The target was UDP-N-acetylglucosamine 2-epimerase from Bacteroidota, possibly a single domain of the enzyme. Its binding site, built mostly from helices and loops, mixed aromatic patches with polar and charged groups. The binder was a 71-residue miniprotein that met this site with two helices. All structures and outcomes here were computed, and none was measured in an experiment.

Target sequence: MYYASLYYTDRAVRPNDVVETESFVLSSIHRQENTDHKVKLTAVFEALAKIAQKQKVVLPLHPRTVNKLQDFNIVVNKNIQILEPVGYFEIIWLLLNCTCVITDSGGLQKEAFFFKKPCITVREETEWVELVKNGVNFLVGPNKKTIVNTYTDLRNIVFDFKENLYGMGETAKKIINTLVDYK

Starting binder sequence: NMEIVEFLFEIFFKIAEIFDRILEELAEDGDEDDYYYYYDFFIDIMFELLLIIEVVAERIAEEEEEEKRRQ

Here is the predicted structure of the unmutated complex.
Amino acid sequence: MYYASLYYTDRAVRPNDVVETESFVLSSIHRQENTDHKVKLTAVFEALAKIAQKQKVVLPLHPRTVNKLQDFNIVVNKNIQILEPVGYFEIIWLLLNCTCVITDSGGLQKEAFFFKKPCITVREETEWVELVKNGVNFLVGPNKKTIVNTYTDLRNIVFDFKENLYGMGETAKKIINTLVDYK
Amino acid sequence: NMEIVEFLFEIFFKIAEIFDRILEELAEDGDEDDYYYYYDFFIDIMFELLLIIEVVAERIAEEEEEEKRRQ
């Protein structure tokens, strides 16, 4: 059982202009391999636009990445809500209230699992192989068809977010066990 | 003693506030690449701290249950 849920409710901060009662996908796309390449960034935003036809997409985005969209002539669908950069307490709120996560962030993959949210990871590889093997993280490249198909497929999956996944807590357990045994 | 767990989460959230201030400055003045680098780095650190606190909280809860059964 995650004790953090006892303390997050009072600290979560809803980002301005995000409607609490509206279902949404949380997206974060910020790695250079995706944002600095017109073809890849276009493919990602075309996938998000297709998803946005079925479910609102909330996307915190750095202003300079917004400028890259304009420089690449990438049109942002009106159901993709771009937010200014958000803080950690706003990320907590977004994770608590989203239906899934689509990201290229390494950290957000792990946070999605912690909040029991399925994750589509827009990268070629991930360090968190156990999440992929257990069917809660879906590793895709920056490809429109693959992202959209994965999103569509996960709507039919009943997810099991096993709290006792090895590798997710092994470092913490090793540290604590070492401290206990040292004396 | 769940008061220790509450204290650990207060420290955790104060660390998050510090990271948010740094990220706000990077969003205003910094390069896009620096912002995202520290964004991922801070989220990774926060997650590892969270896992440590969860293991500590679990151990404390187990000790409290064992102590109640002995009384």

## Step 1: Binder positions 43 and 50

Ile43Leu and Leu50Asn, both in the second helix, made binding more likely, by the model. Leu43 kept the isoleucine's contacts with target Gly107 and Glu111 and also reached Tyr88 and Leu108. Asn50 left target Ala4, stayed against Phe114 and hydrogen-bonded to Tyr8, suggesting that this aromatic patch had room for a polar partner. Both edits were carried forward.

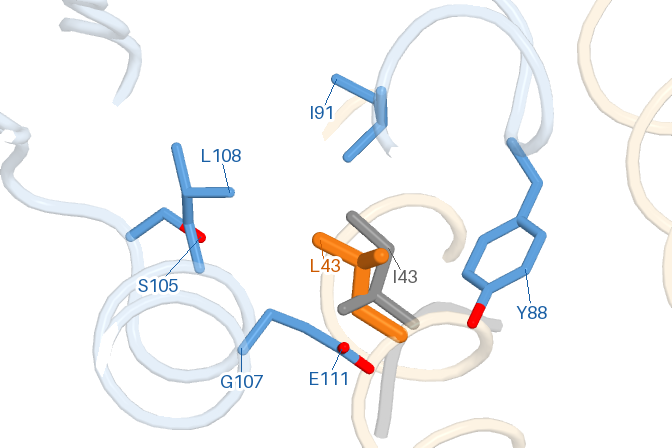
Ile43Leu near target Tyr88, Gly107, Leu108 and Glu111, with the old side chain gray, the new one orange and target residues blue. In every panel, a dashed line is a polar contact in that particular model; some don't hold up in repeat predictions, and the text doesn't count them.

## Step 2: Binder positions 17 and 20

With Glu17Asp and Asp20Glu in the first helix, the model judged binding far less likely. Asp17 still touched target Phe89. The longer Glu20 lost its packing against target Tyr88, though it kept the backbone hydrogen bond there and added one to Phe89. Side-chain length may have mattered, but these modest shifts did not explain so large a drop.

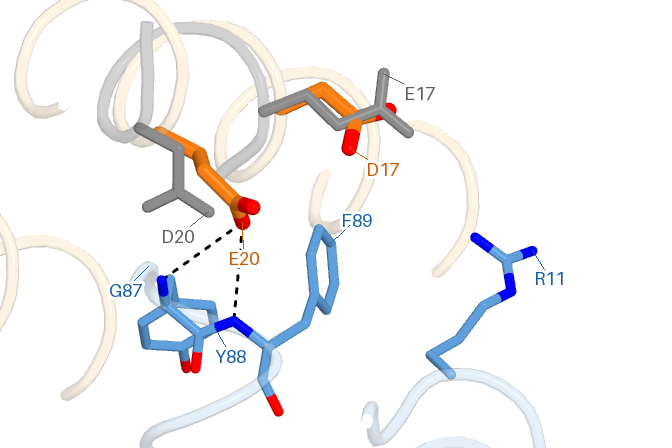
Asp20Glu and Glu17Asp beside target Arg11, Gly87, Tyr88 and Phe89.

## Step 3: Binder positions 26, 32, 40 and 61

Leu26Glu, Glu32Ala, Asp40Thr and Ala61Lys left the design far less likely to bind, and the model could not place it reliably. Leu26 and Ala61 had only grazed the target. Glu32, however, had bonded to target Thr65 and Lys68, and Asp40 to His30, Ser105 and the Gly107 backbone. Removing both carboxylates plausibly hurt, although no single edit could be blamed.

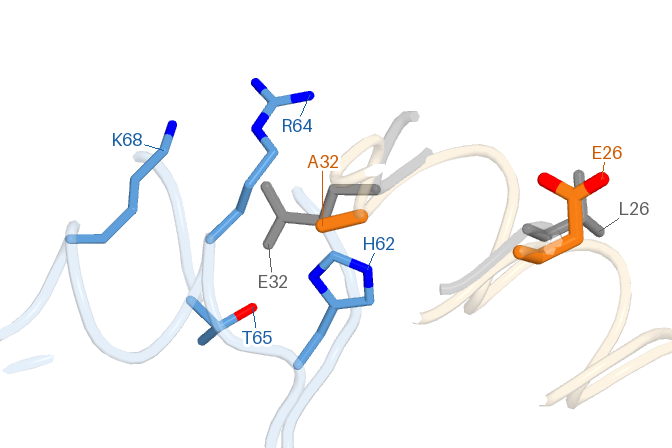
Glu32Ala and Leu26Glu with target His62, Arg64, Thr65 and Lys68.

## Step 4: Binder positions 32 and 51

Glu32Tyr with Leu51Phe left the predicted chance of binding about the same, and neither was kept. Tyr32 preserved the contacts with target His62, Arg64 and Thr65 but gave up the Lys68 salt bridge, which therefore seemed dispensable. Phe51 traded target Phe114 and Met168 for Gly169 and Lys173.

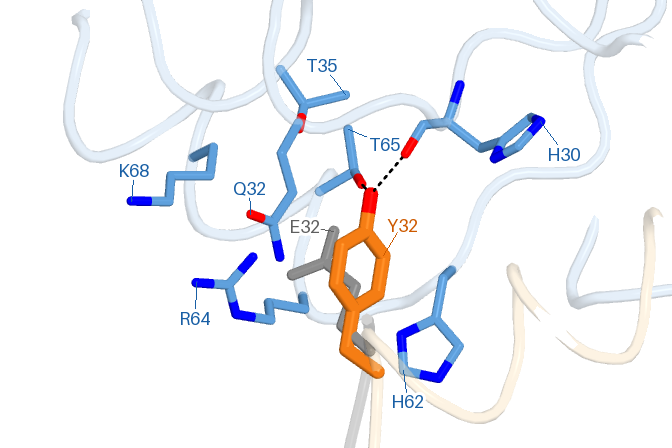
Glu32Tyr among target His62, Arg64, Thr65 and Lys68.

## Step 5: Binder positions 32 and 58

Pairing Glu32Tyr with Glu58Val made binding neither more nor less likely, by the model. Val58 removed a negative charge near target Glu163 but offered only a faint contact with Tyr3. Any relief may have been offset, since Tyr32 lost the bonds to target Thr65 and Lys68, and binder Asp40 lost its bond to target His30.

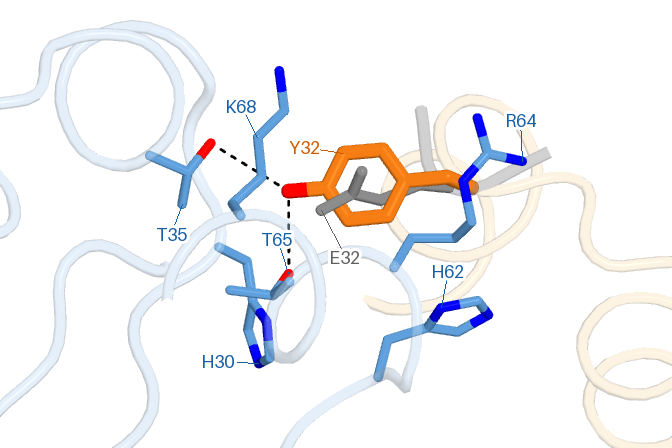
Glu32Tyr beside target His62, Arg64, Thr65 and Lys68.

## Step 6: Binder positions 27 and 51

The model rated the design more likely to bind after Ala27Leu and Leu51Val. Near the end of the first helix, Leu27 rested against target His62 and Pro85, which alanine had scarcely reached, probably filling a gap. The smaller Val51 shifted from target Phe114 and Met168 to Gly169. This became the best design so far.

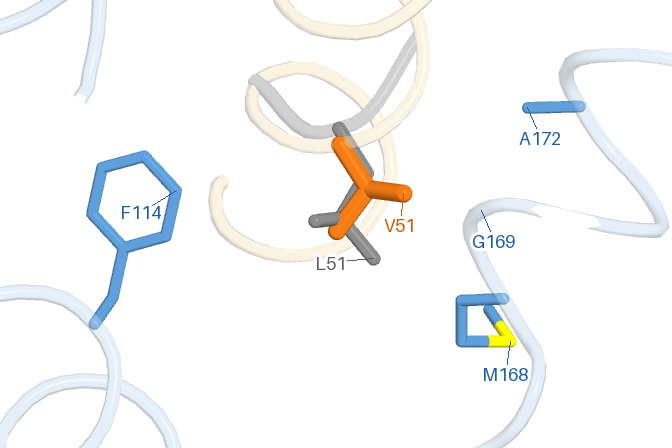
Leu51Val near target Phe114, Met168, Gly169 and Ala172.

## Step 7: Binder positions 20, 40, 44 and 59

Asp20Asn, Asp40Glu, Asp44Glu and Arg59Glu brought no real change in the modelled likelihood of binding and were set aside. Asn20 kept the hydrogen bond to the target's Tyr88 backbone while losing packing there, so neither that packing nor the charge appeared essential. Glu40 added a bond to the target's Gly106 backbone, Glu44 retained the salt bridge to Lys110, and position 59 remained peripheral.

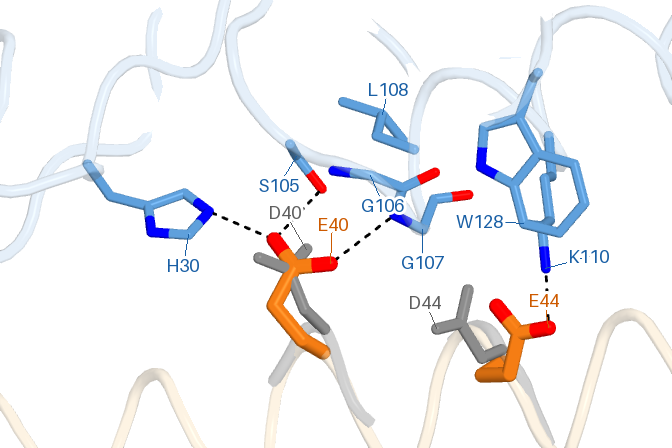
Asp40Glu and Asp44Glu facing target His30, Ser105, Gly106, Gly107 and Lys110.

## Step 8: Binder positions 40, 54, 56 and 58

Asp40Glu, Glu54Phe, Val56Ile and Glu58Lys, all in the second helix, yielded a design more likely to bind, by the model. Phe54 gave up hydrogen bonds to the backbone of target Tyr3 and Ala4 and settled among Tyr2, Phe114, Glu163 and Tyr166, a largely aromatic setting. Lys58 replaced a like-charge encounter with target Glu163 by a salt bridge.

Glu40 again reached target Gly106, and Ile56 stayed against Ile176. Since Asp40Glu had appeared in step 7 without a net gain, positions 54 and 58 were the likelier contributors. All four edits were carried forward.

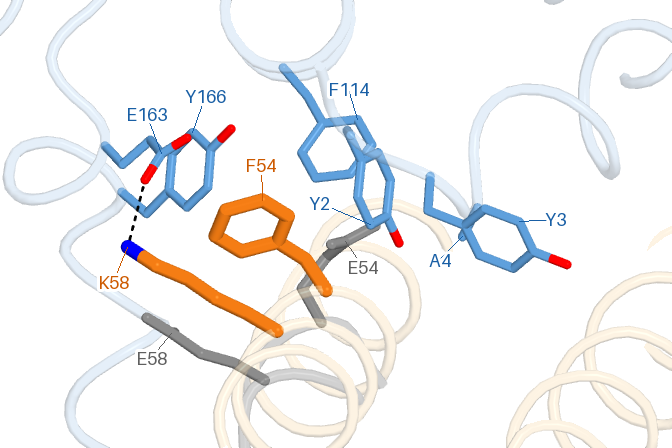
Glu54Phe and Glu58Lys with target Tyr2, Phe114, Glu163 and Tyr166.

## Step 9: Binder positions 9 and 12

Phe9Tyr and Phe12Ala lowered the predicted chance of binding. Tyr9 kept the contacts with target Ala4, Tyr7 and Tyr8, touched Tyr3 and hydrogen-bonded to the Ala4 backbone. Ala12, in contrast, lost target Tyr88 and hardly reached Tyr8. Removing the ring between those tyrosines was the more plausible cost.

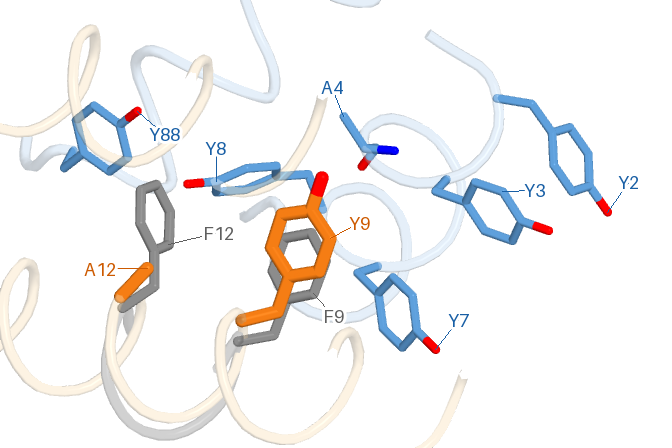
Phe9Tyr and Phe12Ala beside target Ala4, Tyr7, Tyr8 and Tyr88.

## Step 10: Binder positions 46 and 47

Carrying Met46His and Phe47Tyr, the binder was about as likely to bind as the best design so far, by the model. His46 took over methionine's contact with target Tyr88. Tyr47 stayed against target Lys110 and Phe114 and hydrogen-bonded to the Tyr166 backbone. Extra polarity seemed tolerated here, but neither edit was retained.

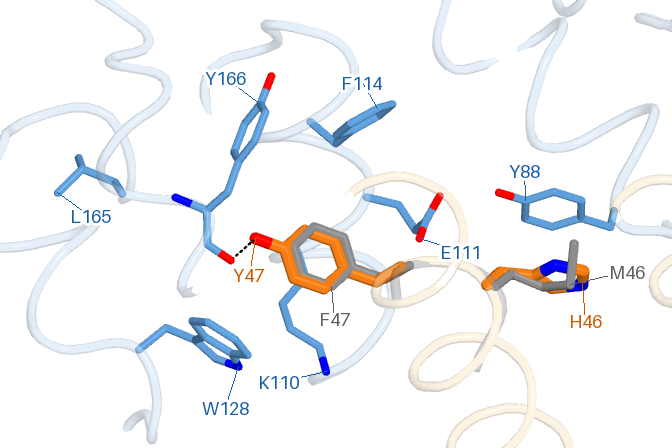
Phe47Tyr and Met46His with target Tyr88, Lys110, Phe114 and Tyr166.

## Step 11: Binder positions 6, 36, 47 and 57

The modelled prospect of binding held steady with Glu6Asp, Tyr36Trp, Phe47His and Ala57Asp, which were not kept. Asp6 gained a hydrogen bond to target Tyr7, and His47 and Asp57 bonded to the backbone of Tyr166 and Ala4, respectively. Meanwhile Trp36 lost the bond to the target's His62 backbone, and His47 left Phe114. Gains and losses may have cancelled.

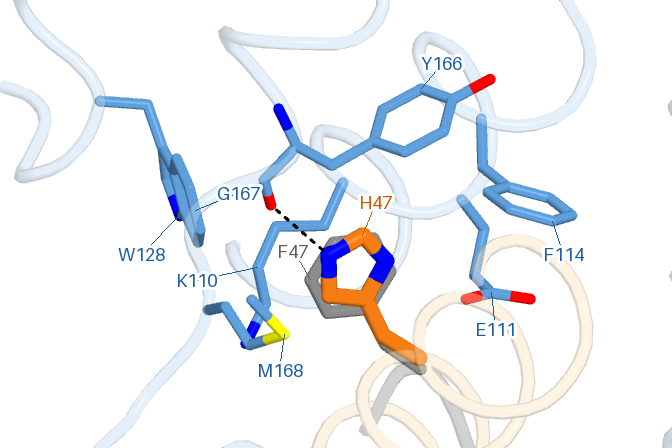
Phe47His near target Lys110, Glu111, Phe114 and Tyr166.

## Step 12: Binder positions 13 and 32

After Phe13Gln and Glu32Leu, binding was less likely, by the model. Phe13 had nestled among target Tyr7, Tyr8, Arg11, Phe89 and Ile92, whereas glutamine only touched Phe89 and hydrogen-bonded to Tyr7. Binder Glu17 also lost its salt bridge to target Arg11. Leu32 dropped the bond to target Thr65, but step 5 had tolerated that, pointing to the missing ring as the main cause.

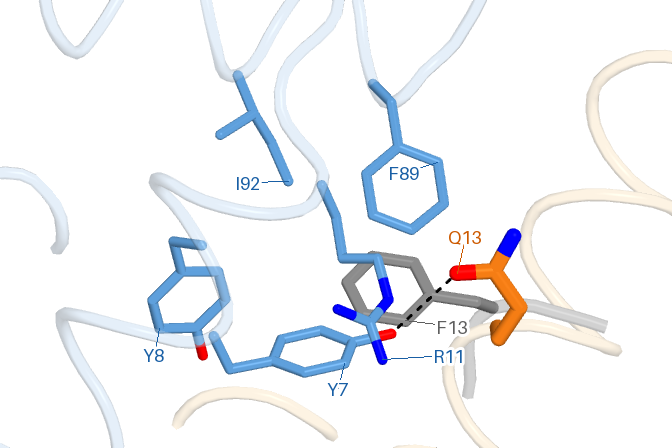
Phe13Gln among target Tyr7, Tyr8, Arg11, Phe89 and Ile92.

## Step 13: Binder positions 9, 27, 32 and 44

The model found the combination of Phe9Ser, Leu27Phe, Glu32Phe and Asp44Phe less likely to bind. Phe27 and Phe32 broadened their contacts around target His62, although Phe32 could not hydrogen-bond to Thr65. Ser9 lost target Ala4 and Tyr8, and Phe44 exchanged the Lys110 salt bridge for contact with Trp128. The added aromatic surface apparently did not repay those losses.

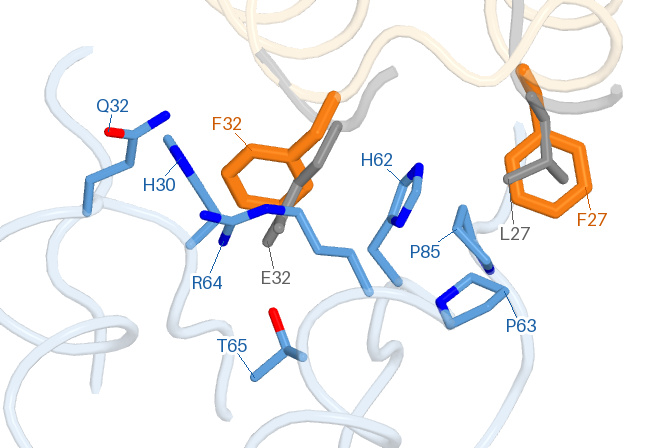
Glu32Phe and Leu27Phe around target His30, His62, Pro63, Arg64 and Pro85.

## Step 14: Binder positions 9, 31, 54 and 56

Phe9Trp, Asp31Gly, Phe54Tyr and Ile56Phe reduced the computed likelihood of binding. Trp9 kept the same neighbours, and position 31, in the connecting loop, remained marginal. Tyr54 hydrogen-bonded to target Glu163 but lost its packing against Tyr2, Phe114 and Tyr166, while Phe56 only brushed Ile176. Poorer packing late in the second helix was a plausible explanation.

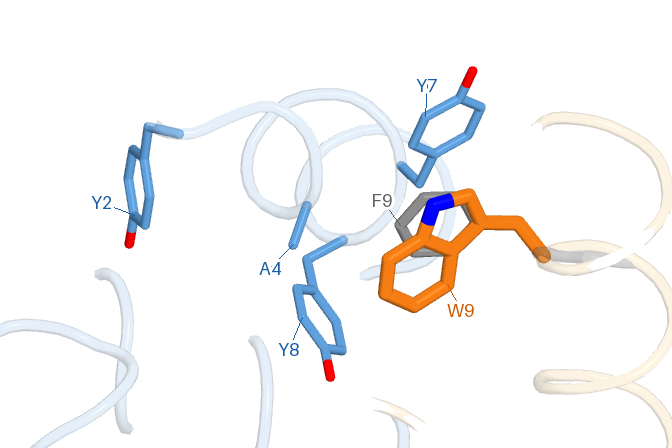
Phe9Trp beside target Tyr2, Ala4, Tyr7 and Tyr8.

## Step 15: Binder positions 52 and 59

Ile52Met and Arg59Gln left binding about equally likely, by the model, and were not adopted. Met52 lay against target Ala172 as isoleucine had, and Gln59 made closer contact with Ile176. This edge of the site seemed permissive.

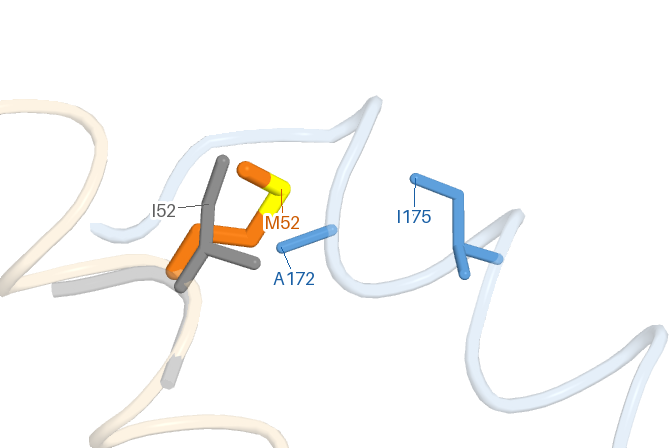
Ile52Met near target Ala172 and Ile175.

## The resulting design and its site

The best design overall came from step 8 and included the edits of steps 1 and 6. By the model, it was far more likely to bind than the start, and its interface was predicted with confidence.

Final binder sequence: NMEIVEFLFEIFFKIAEIFDRILEELLEDGDEDDYYYYYEFFLDIMFELNVIIFVIAKRIAEEEEEEKRRQ

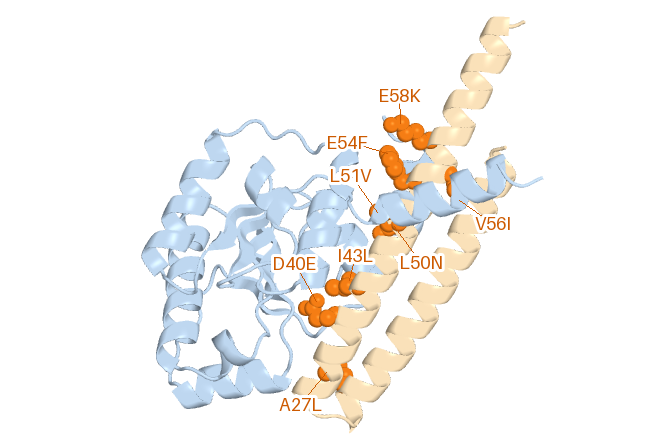
The final complex, with the target pale blue, the binder pale orange and side chains that differ from the start as orange spheres.

Because edits came in groups, each position's role remained an inference. On the first helix, the predictions favored phenylalanines at 9, 12 and 13 against the target's Tyr7, Tyr8, Tyr88 and Phe89, a short hydrogen-bonding side chain at 20, and leucine at 27 against His62 and Pro85.

On the second helix, they favored an acid at 40 for target His30 and the Ser105 to Gly107 stretch, and another at 44 for Lys110. Leu43 and the polar Asn50 suited the surface around target Tyr88 and Tyr8, with the compact Val51 nearby. Farther along, Phe54 suited the target's Tyr2, Phe114 and Tyr166, Lys58 complemented Glu163, and an aliphatic residue at 56 met Ile176.

Binder positions 46, 47, 52 and 59 tolerated the substitutions tried, and 32 accepted tyrosine. The predictions argued against stripping the first helix of its rings, combining Glu17Asp with Asp20Glu, removing the acids at 32 and 40 together, and trading aromatic packing for a lone hydrogen bond.